# Eighteen-sided chemistry aside, the setting is simple: a nanobody and a ribbon-helix-helix protein

The target is a ribbon-helix-helix domain-containing protein from Acetobacteraceae. The site is largely helical, with acidic side chains alongside leucines and aromatic rings.

Target sequence: MCNLLQGRDPADFAQTSRSVRLSGRSTSVRLERVFWDALGEIATAEGVSVPRLIALLHDEAEDWFGDIDNLASLLRAACILYRRRSP

The binder is a 122-residue nanobody (VHH), starting from: EVQLVESGGGLVQPGGSLTLSCAASGFVSNIQGHAWYRQAPGKKRELVAGIFQFEIADYMDSVKGRFTISRDNAKNSVYLQMNSLRAEDTAVYYCAAPIRFSSDKHERKIYWGQGTLVTVSS

Predicted complex (target, then binder):
Amino acid sequence: MCNLLQGRDPADFAQTSRSVRLSGRSTSVRLERVFWDALGEIATAEGVSVPRLIALLHDEAEDWFGDIDNLASLLRAACILYRRRSP
Amino acid sequence: EVQLVESGGGLVQPGGSLTLSCAASGFVSNIQGHAWYRQAPGKKRELVAGIFQFEIADYMDSVKGRFTISRDNAKNSVYLQMNSLRAEDTAVYYCAAPIRFSSDKHERKIYWGQGTLVTVSS
């Protein structure tokens, strides 16, 4: 068995969906629990709710690139890049 | 109207450093992110670095560890610190920012500066 998984909760990798409101419409986002936890940490650090954080990130990406085909992929990337910020 | 003005380009030897600046003026309240692009002769314009909400930054692979993007929101300015410059970094560097004129997403637009030339040569 891979040592990476020792001491980790298997639910960390299970995907869950949450509904979020974007531009007045409900959108479903499906992410692994570790990413929901990461979004929660970012939201707390930045003083916003998780739904608001998602909307802000989505709207900025839309400004640069137009329609967003894969919101979950955008959010996973944001979680990774947020941790890479200078302190 | 929004205006983006780059400065700081010039001639530098390999291994040298430059700092590029991009100042935004005019109707700037809707700017949420900034990016630097570059274009060498005969090549397509490419994304070099971007700085976005929450100070999220990303870089093209060839400049990671050498270039740093930063922002001064009080001055509506963004900077690109370029270290360990190489001949292949020679290009015209452009500042870019998306601007939204209203809540209607059909009215968004990317604004570009006029560019600043960086030449890395012995």
């Amino acid at each position: 068995m891979c040592n990476l998984l020792q001491g980790r909760d298997p639910a960390d990798f299970a995907q869950t969906s949450r509904s979020v409101r974007l531009s007045g419409r409900s959108t479903s986002v499906r992410l692994e629990r570790v990413f929901w936890d990461a979004l929660g940490e970012i939201a707390t650090a930045e003083g916003v709710s998780v739904p608001r954080l998602i909307a802000l990130l989505h709207d900025e990406a839309e400004d640069w690139f137009g329609d967003i085909d894969n919101l979950a992929s955008l959010l996973r990337a944001a979680c990774i890049l947020y941790r890479r910020r200078s302190p | 109207e929004v205006q983006l003005v780059e400065s700081g380009g010039g001639l530098v030897q390999p291994g040298g450093s430059l700092t590029l600046s991009c100042a935004a003026s005019g109707f700037v309240s809707n700017i949420q992110g900034h990016a630097w692009y570059r274009q060498a002769p005969g090549k397509k314009r490419e994304l070099v670095a971007g700085i976005f909400q929450f100070e999220i930054a990303d870089y093209m692979d060839s400049v990671k560890g050498r270039f740093t993007i930063s922002r001064d929101n009080a001055k509506n300015s963004v900077y690109l610190q370029m270290n360990s410059l190489r001949a292949e970094d020679t290009a015209v560097y452009y500042c870019a920012a998306p601007i939204r004129f209203s809540s209607d997403k059909h009215e968004r637009k990317i604004y570009w500066g006029q560019g600043t030339l960086v030449t890395v040569s012995s």

Every structure and every change in binding here is computed, not measured. Numbering runs sequentially along each chain and follows no antibody scheme. Each design makes substitutions in the incumbent, the best binder so far, and is compared with it.

## F54L+I110L

Problem: Does the F54L+I110L design show enhanced affinity over the starting nanobody?

Solution: No, predicted affinity is greatly diminished. The binder's F54, in CDR2, nestles among target E46, L53, L56, L57 and Y82, while its I110, in CDR3, rests against target W64. With both changed to leucine, the binder cannot be placed reliably. Leucine is still hydrophobic, so shape may matter, but neither substitution can be blamed alone.

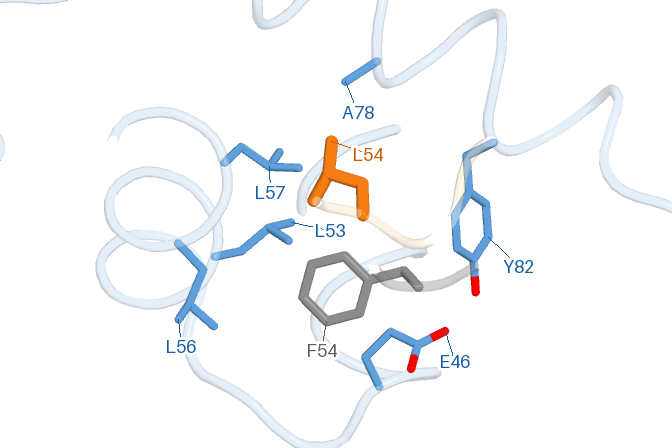
F54L overlaid on the earlier pose, with the old side chain gray, the new one orange, and target residues including L53, L57 and Y82 blue. The close-ups each come from a single predicted structure, whose polar contacts are dashed; a bond that most other predictions lack is treated as absent in the text.

## P98L

Problem: Could P98L give the binder a tighter hold on the target?

Solution: Yes, a tighter hold is predicted. In CDR3, leucine lies against target D63 and W64 just as proline does, and the binder's framework L47 gains contact with target F65. Leucine may fill the space better, or removing proline's backbone constraint may let the loop settle. This design becomes the incumbent.

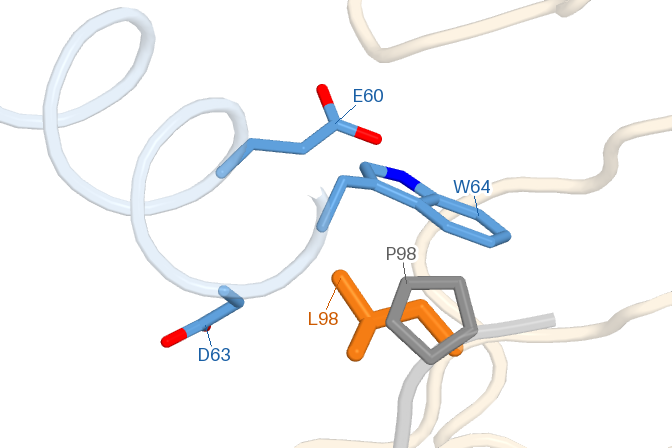
P98L beside target E60, D63 and W64.

## L98Y

Problem: Does binding rise after L98Y?

Solution: No, predicted binding falls steeply. The binder's L98 fits against target D63 and W64, whereas tyrosine leaves the complex uncertain. Its broad, rigid ring may be hard to accommodate here, and leucine stays.

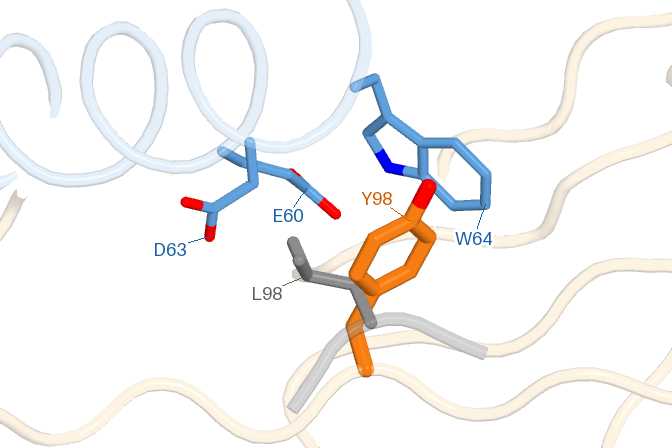
L98Y with target E60, D63 and W64.

## F54R

Problem: Is the F54R design a weaker or stronger partner for the target?

Solution: Much weaker, the prediction suggests. The binder's F54 occupies a mostly hydrophobic patch around target L53, L57 and Y82, and its backbone hydrogen-bonds to target R85. No dependable arrangement emerges with arginine. Burying a charge among leucines is probably costly, even with target E46 nearby.

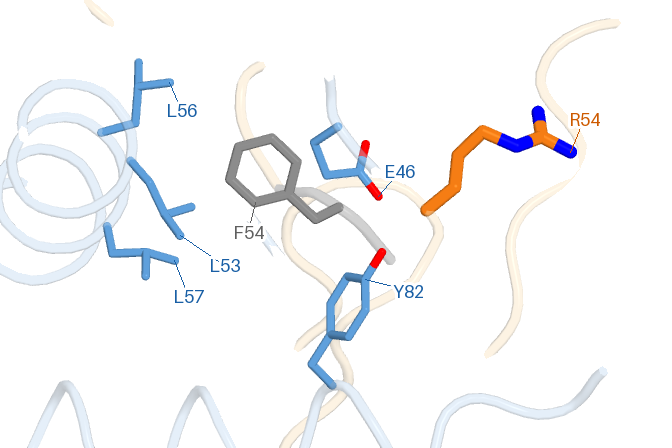
F54R overlaid on the earlier pose, among target E46, L53, L56, L57 and Y82.

## F52R+D58S

Problem: Does F52R+D58S enhance affinity over the incumbent?

Solution: No, modelled affinity is sharply diminished. In the binder's CDR2, F52 meets target E60, W64 and F65, and binder D58 touches target L81. The new design has no trustworthy placement. Losing a ring beside the target's aromatics is a plausible cause, though the paired substitutions cannot be separated.

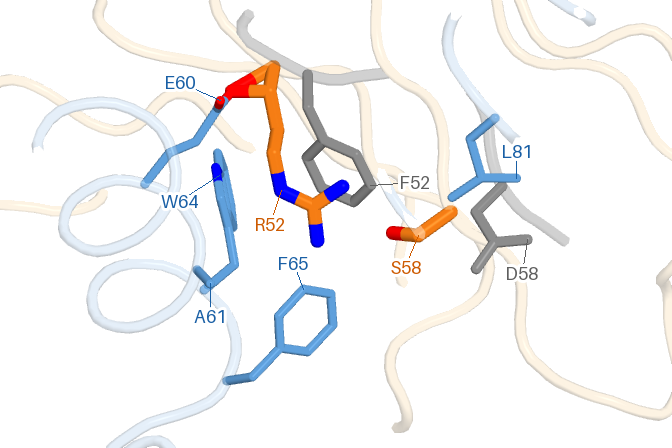
F52R+D58S near target E60, W64, F65 and L81.

## R100Y+I110E

Problem: Could R100Y+I110E tighten the binder's hold?

Solution: No, a far looser hold is expected. In the incumbent's CDR3, R100 forms salt bridges with target D59 and D63, and binder I110 leans on target W64. The new contacts cannot be resolved. Removing a positive charge and adding a negative one likely suits this acidic surface poorly, and a hydrophobic side chain is lost too.

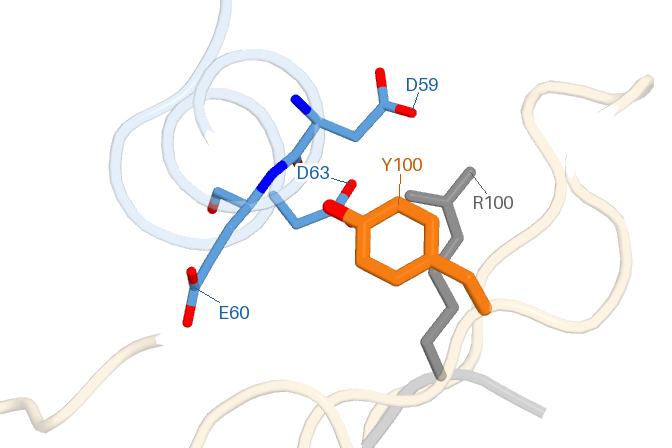
R100Y facing target D59, E60 and D63.

## Q53N+A96W

Problem: Does binding rise after Q53N+A96W?

Solution: No, computed binding falls a long way. The binder's Q53, in CDR2, hydrogen-bonds to target E60 and the backbone of target L56. Its A96, in CDR3, sits against target W64. The altered binder finds no convincing position. Asparagine may be too short, tryptophan too bulky, or both.

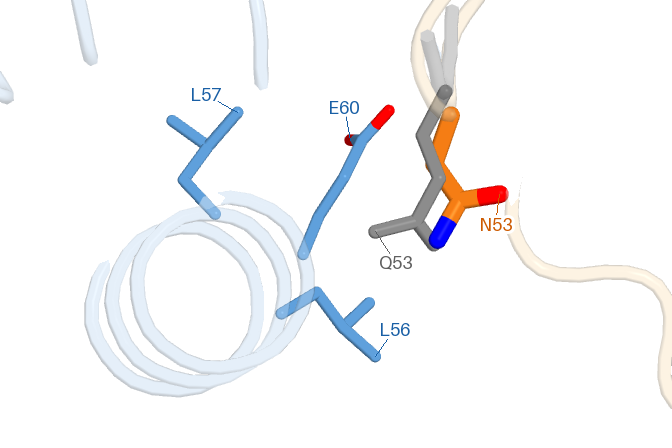
Q53N next to target L56, L57 and E60.

## H34W+A57Q

Problem: Is the H34W+A57Q design a weaker or stronger partner?

Solution: Stronger, it appears from the prediction. Binder position 34, in CDR1, only grazes target W64 before and after. Binder position 57, in CDR2, keeps a faint contact with target L81 and now brushes target S86. Meanwhile, binder R100 loses its salt bridge to target D63. These contacts do not explain the gain, and both substitutions pass together into the new incumbent.

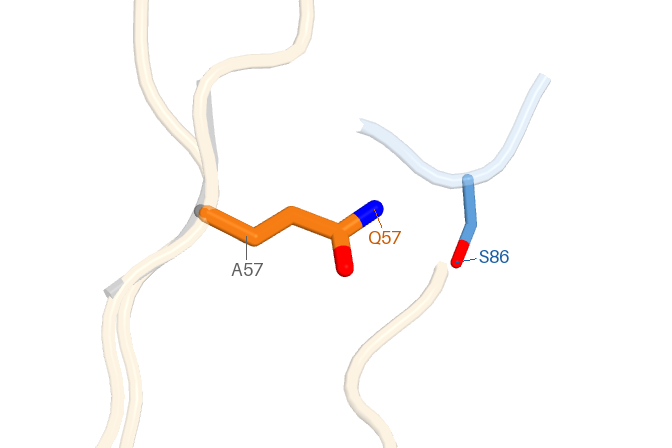
A57Q near target S86.

## G33L

Problem: Does the G33L design show enhanced affinity?

Solution: No, its predicted affinity is much diminished. The binder's G33, in CDR1, lies just within reach of target E60 and W64. With leucine there, the docking becomes uncertain, which suggests too little room for a large, branched side chain.

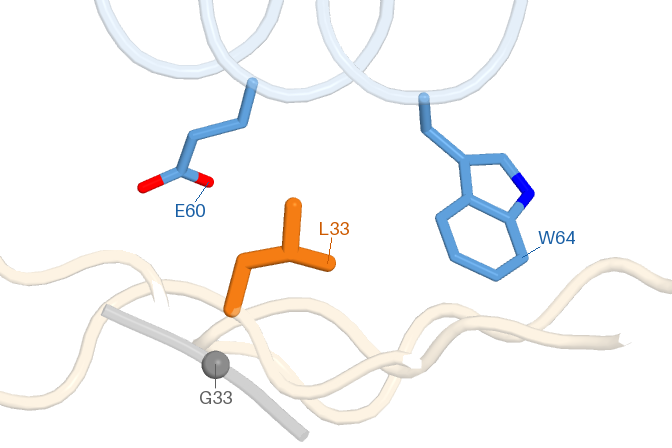
G33L beside target E60 and W64.

## H106R

Problem: Could H106R give the binder a tighter hold?

Solution: No, the modelled hold stays similar. Neither histidine nor arginine at this CDR3 position makes lasting contact with the target. Extra positive charge seems to offer little without a partner, and the incumbent stands.

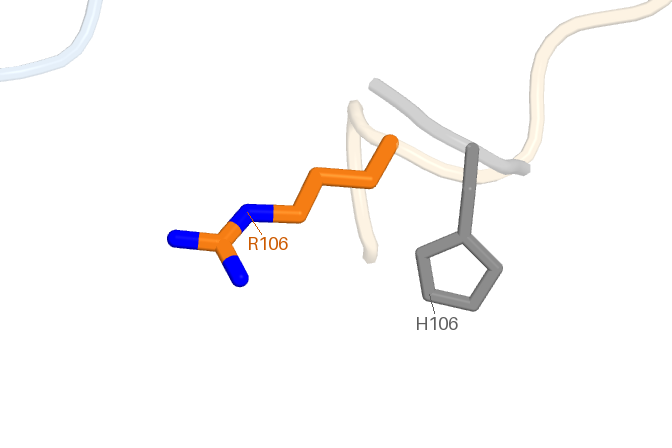
H106R with the old binder overlaid on the new pose and no target residue close enough to draw.

## K105R

Problem: Does binding rise after K105R?

Solution: No, predicted binding stays about flat. The binder's K105, in CDR3, forms a salt bridge with target E62. Arginine keeps it and also pairs with target D59 and D63. The richer network earns no clear advantage, perhaps because such charge pairs compete with water. Lysine is retained.

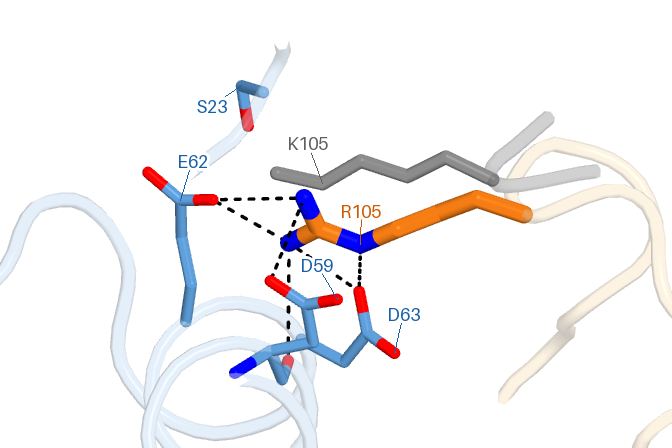
K105R with target S23, D59, E62 and D63.

## Q53L

Problem: Is the Q53L design a weaker or stronger partner?

Solution: Apparently neither, as modelled. The binder gives up side-chain hydrogen bonds to target E60 and the backbone of target L56. Leucine instead presses against that same L56, and its backbone still bonds to target E60. Hydrophobic contact may offset the lost polar bonds. The incumbent keeps glutamine.

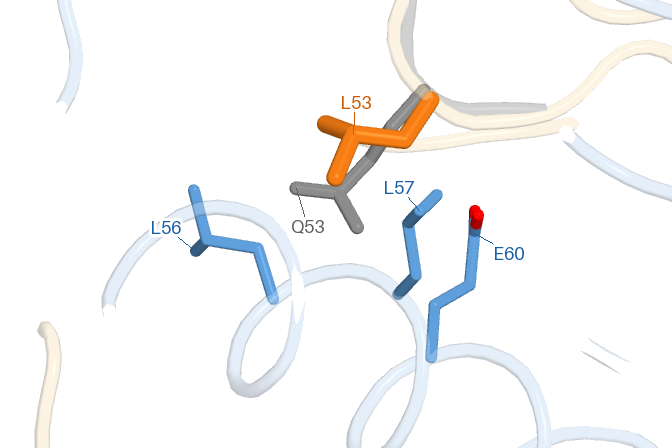
Q53L alongside target L56, L57 and E60.

## G33S

Problem: Does G33S enhance affinity over the incumbent?

Solution: Yes, predicted affinity is enhanced. Where glycine hardly reaches target E60 and W64, serine hydrogen-bonds to both and rests against the tryptophan. The binder's Q32 also gains a hydrogen bond to target E60. A small polar group appears to fit where leucine does not, and this design becomes the incumbent.

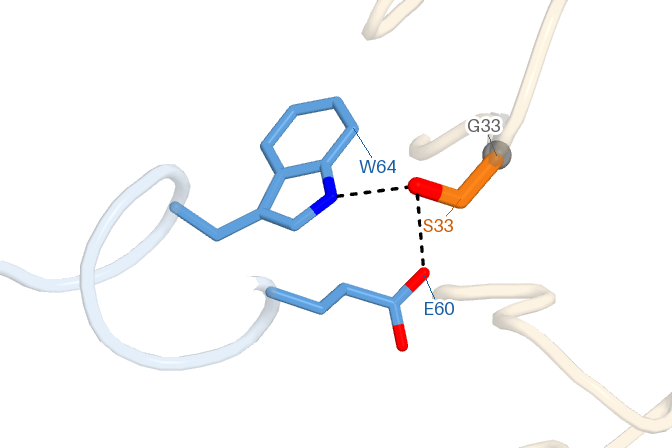
G33S with target E60 and W64.

## A96Q

Problem: Could A96Q tighten the hold on the target?

Solution: No, the computed hold is far looser. Glutamine still touches target W64, as alanine does, but binder I110 loses that ring and binder Q32 loses its bond to target E60. Binder R100 regains its salt bridge with target D63 without rescuing the design. The longer, polar side chain probably disturbs a close fit.

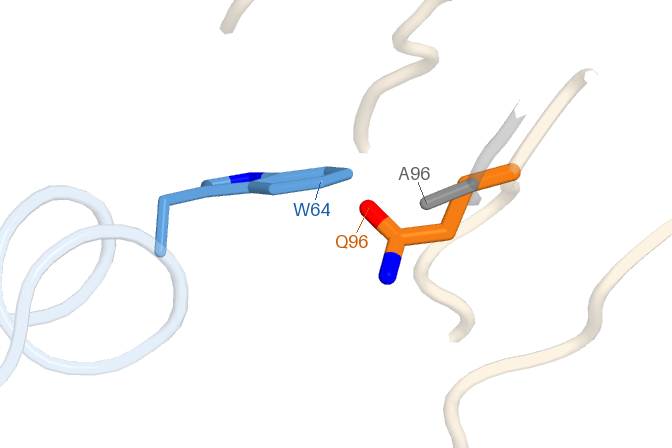
A96Q next to target W64.

## L98R

Problem: Does binding rise after L98R?

Solution: No, it is predicted to stay roughly level. Arginine preserves contact with target D63 and W64, reaches target E60 and forms a salt bridge with that aspartate, which binder I110 now also touches. However, binder R108 loses its own bridge to target D63, and binder Q32 its bond to target E60. Gains and losses may cancel, and leucine remains.

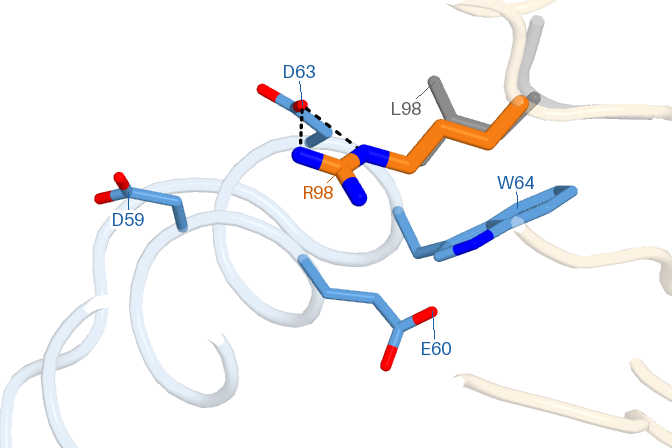
L98R among target D59, E60, D63 and W64.

## F54S

Problem: Is the F54S design a weaker or stronger partner?

Solution: Far weaker, by prediction. The binder's F54 spans target E46, L53, L57 and Y82, and the serine version yields no reliable complex. Such a small, polar side chain presumably leaves the hydrophobic patch uncovered.

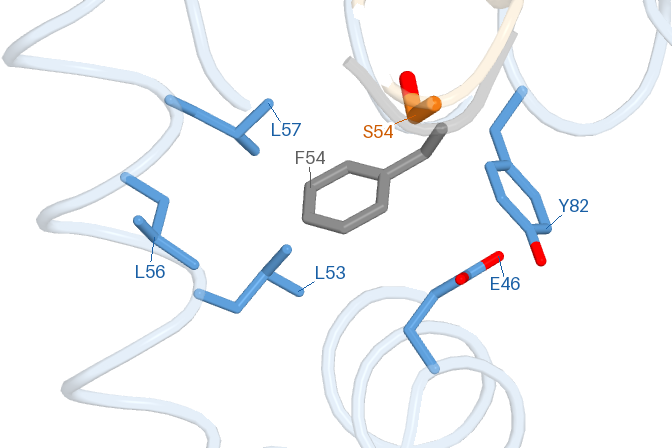
F54S overlaid on the earlier pose, with target E46, L53, L56, L57 and Y82.

## S33A

Problem: Does the S33A design show enhanced affinity?

Solution: No, expected affinity is diminished. Alanine still touches target W64 but lacks serine's hydrogen bonds to it and to target E60. Elsewhere, binder Q53 and F54 gain contact with target L56, while binder F52 loses target F65. Since the substitution removes only a hydroxyl, that group likely accounts for serine's advantage. Serine stays.

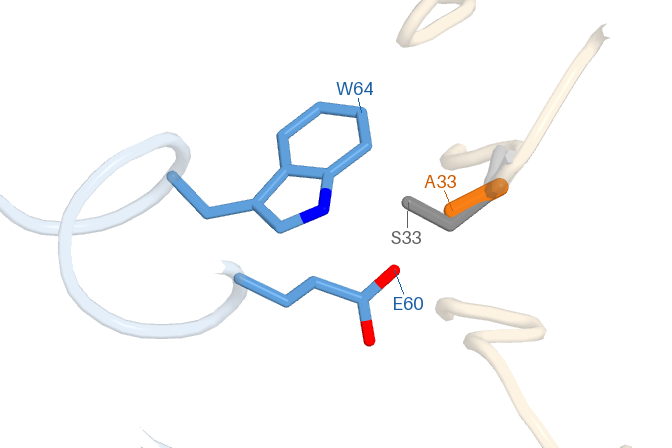
S33A near target E60 and W64.

## F52V

Problem: Could F52V give the binder a tighter hold?

Solution: No, a much looser hold is predicted. The binder's F52 lies against target E60, W64 and F65, and with valine the binding mode is unclear. Valine is hydrophobic but short, so the ring's reach and flat face probably matter.

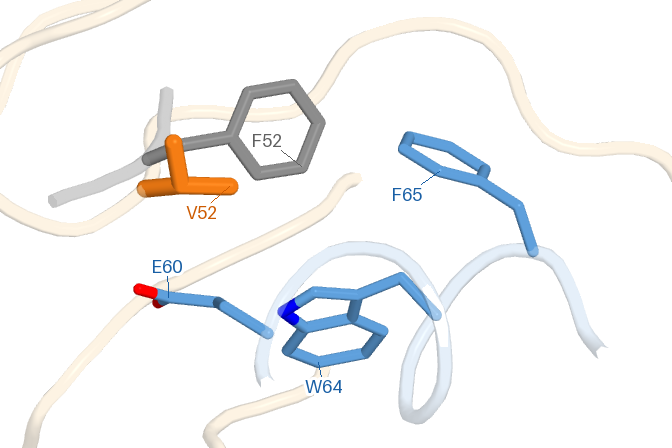
F52V beside target E60, W64 and F65.

## The resulting nanobody

The best design is G33S+H34W+A57Q+P98L. It is predicted to bind far better than the start, and its interface is modelled with confidence.

Its sequence: EVQLVESGGGLVQPGGSLTLSCAASGFVSNIQSWAWYRQAPGKKRELVAGIFQFEIQDYMDSVKGRFTISRDNAKNSVYLQMNSLRAEDTAVYYCAALIRFSSDKHERKIYWGQGTLVTVSS

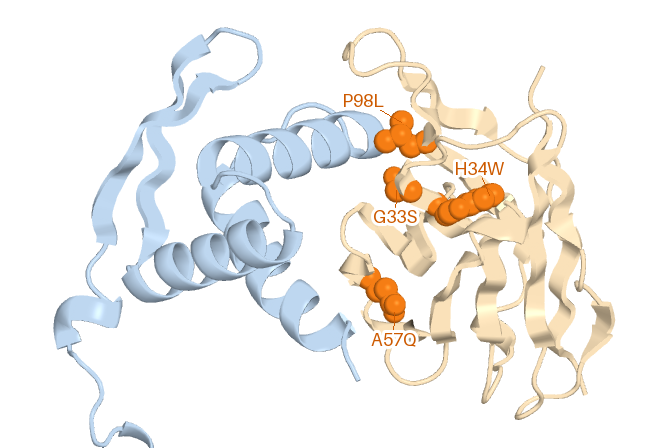
The whole complex, with the target pale blue, the binder pale orange and the G33S+H34W+A57Q+P98L side chains as orange spheres.

## What this target wants from a binder

The predictions favor a close fit around target W64, supplied by binder S33, A35, Y37, F52, A96, L98 and I110. On the binder, they prefer a small hydrogen-bonding side chain at 33, phenylalanine at 52 and alanine at 96. At 98, leucine improves on proline and flexible arginine does about as well as leucine.

They also favor phenylalanine at binder position 54, covering target L53, L57 and Y82, with binder I56 against target L81 and Y82. Polar contacts complete the modelled interface: binder Q32, S33 and Q53 hydrogen-bond to target E60, and binder K105 and R108 pair with target E62 and D63, respectively. Leucine at binder position 53 and arginine at 105 or 106 are tolerated without clear benefit.

The predictions argue against bulk at binder positions 33 and 96, tyrosine at 98, and trading the rings at 52 or 54 for small or charged side chains. Although the site is acidic, additional salt bridges alone bring no predicted gain in these designs.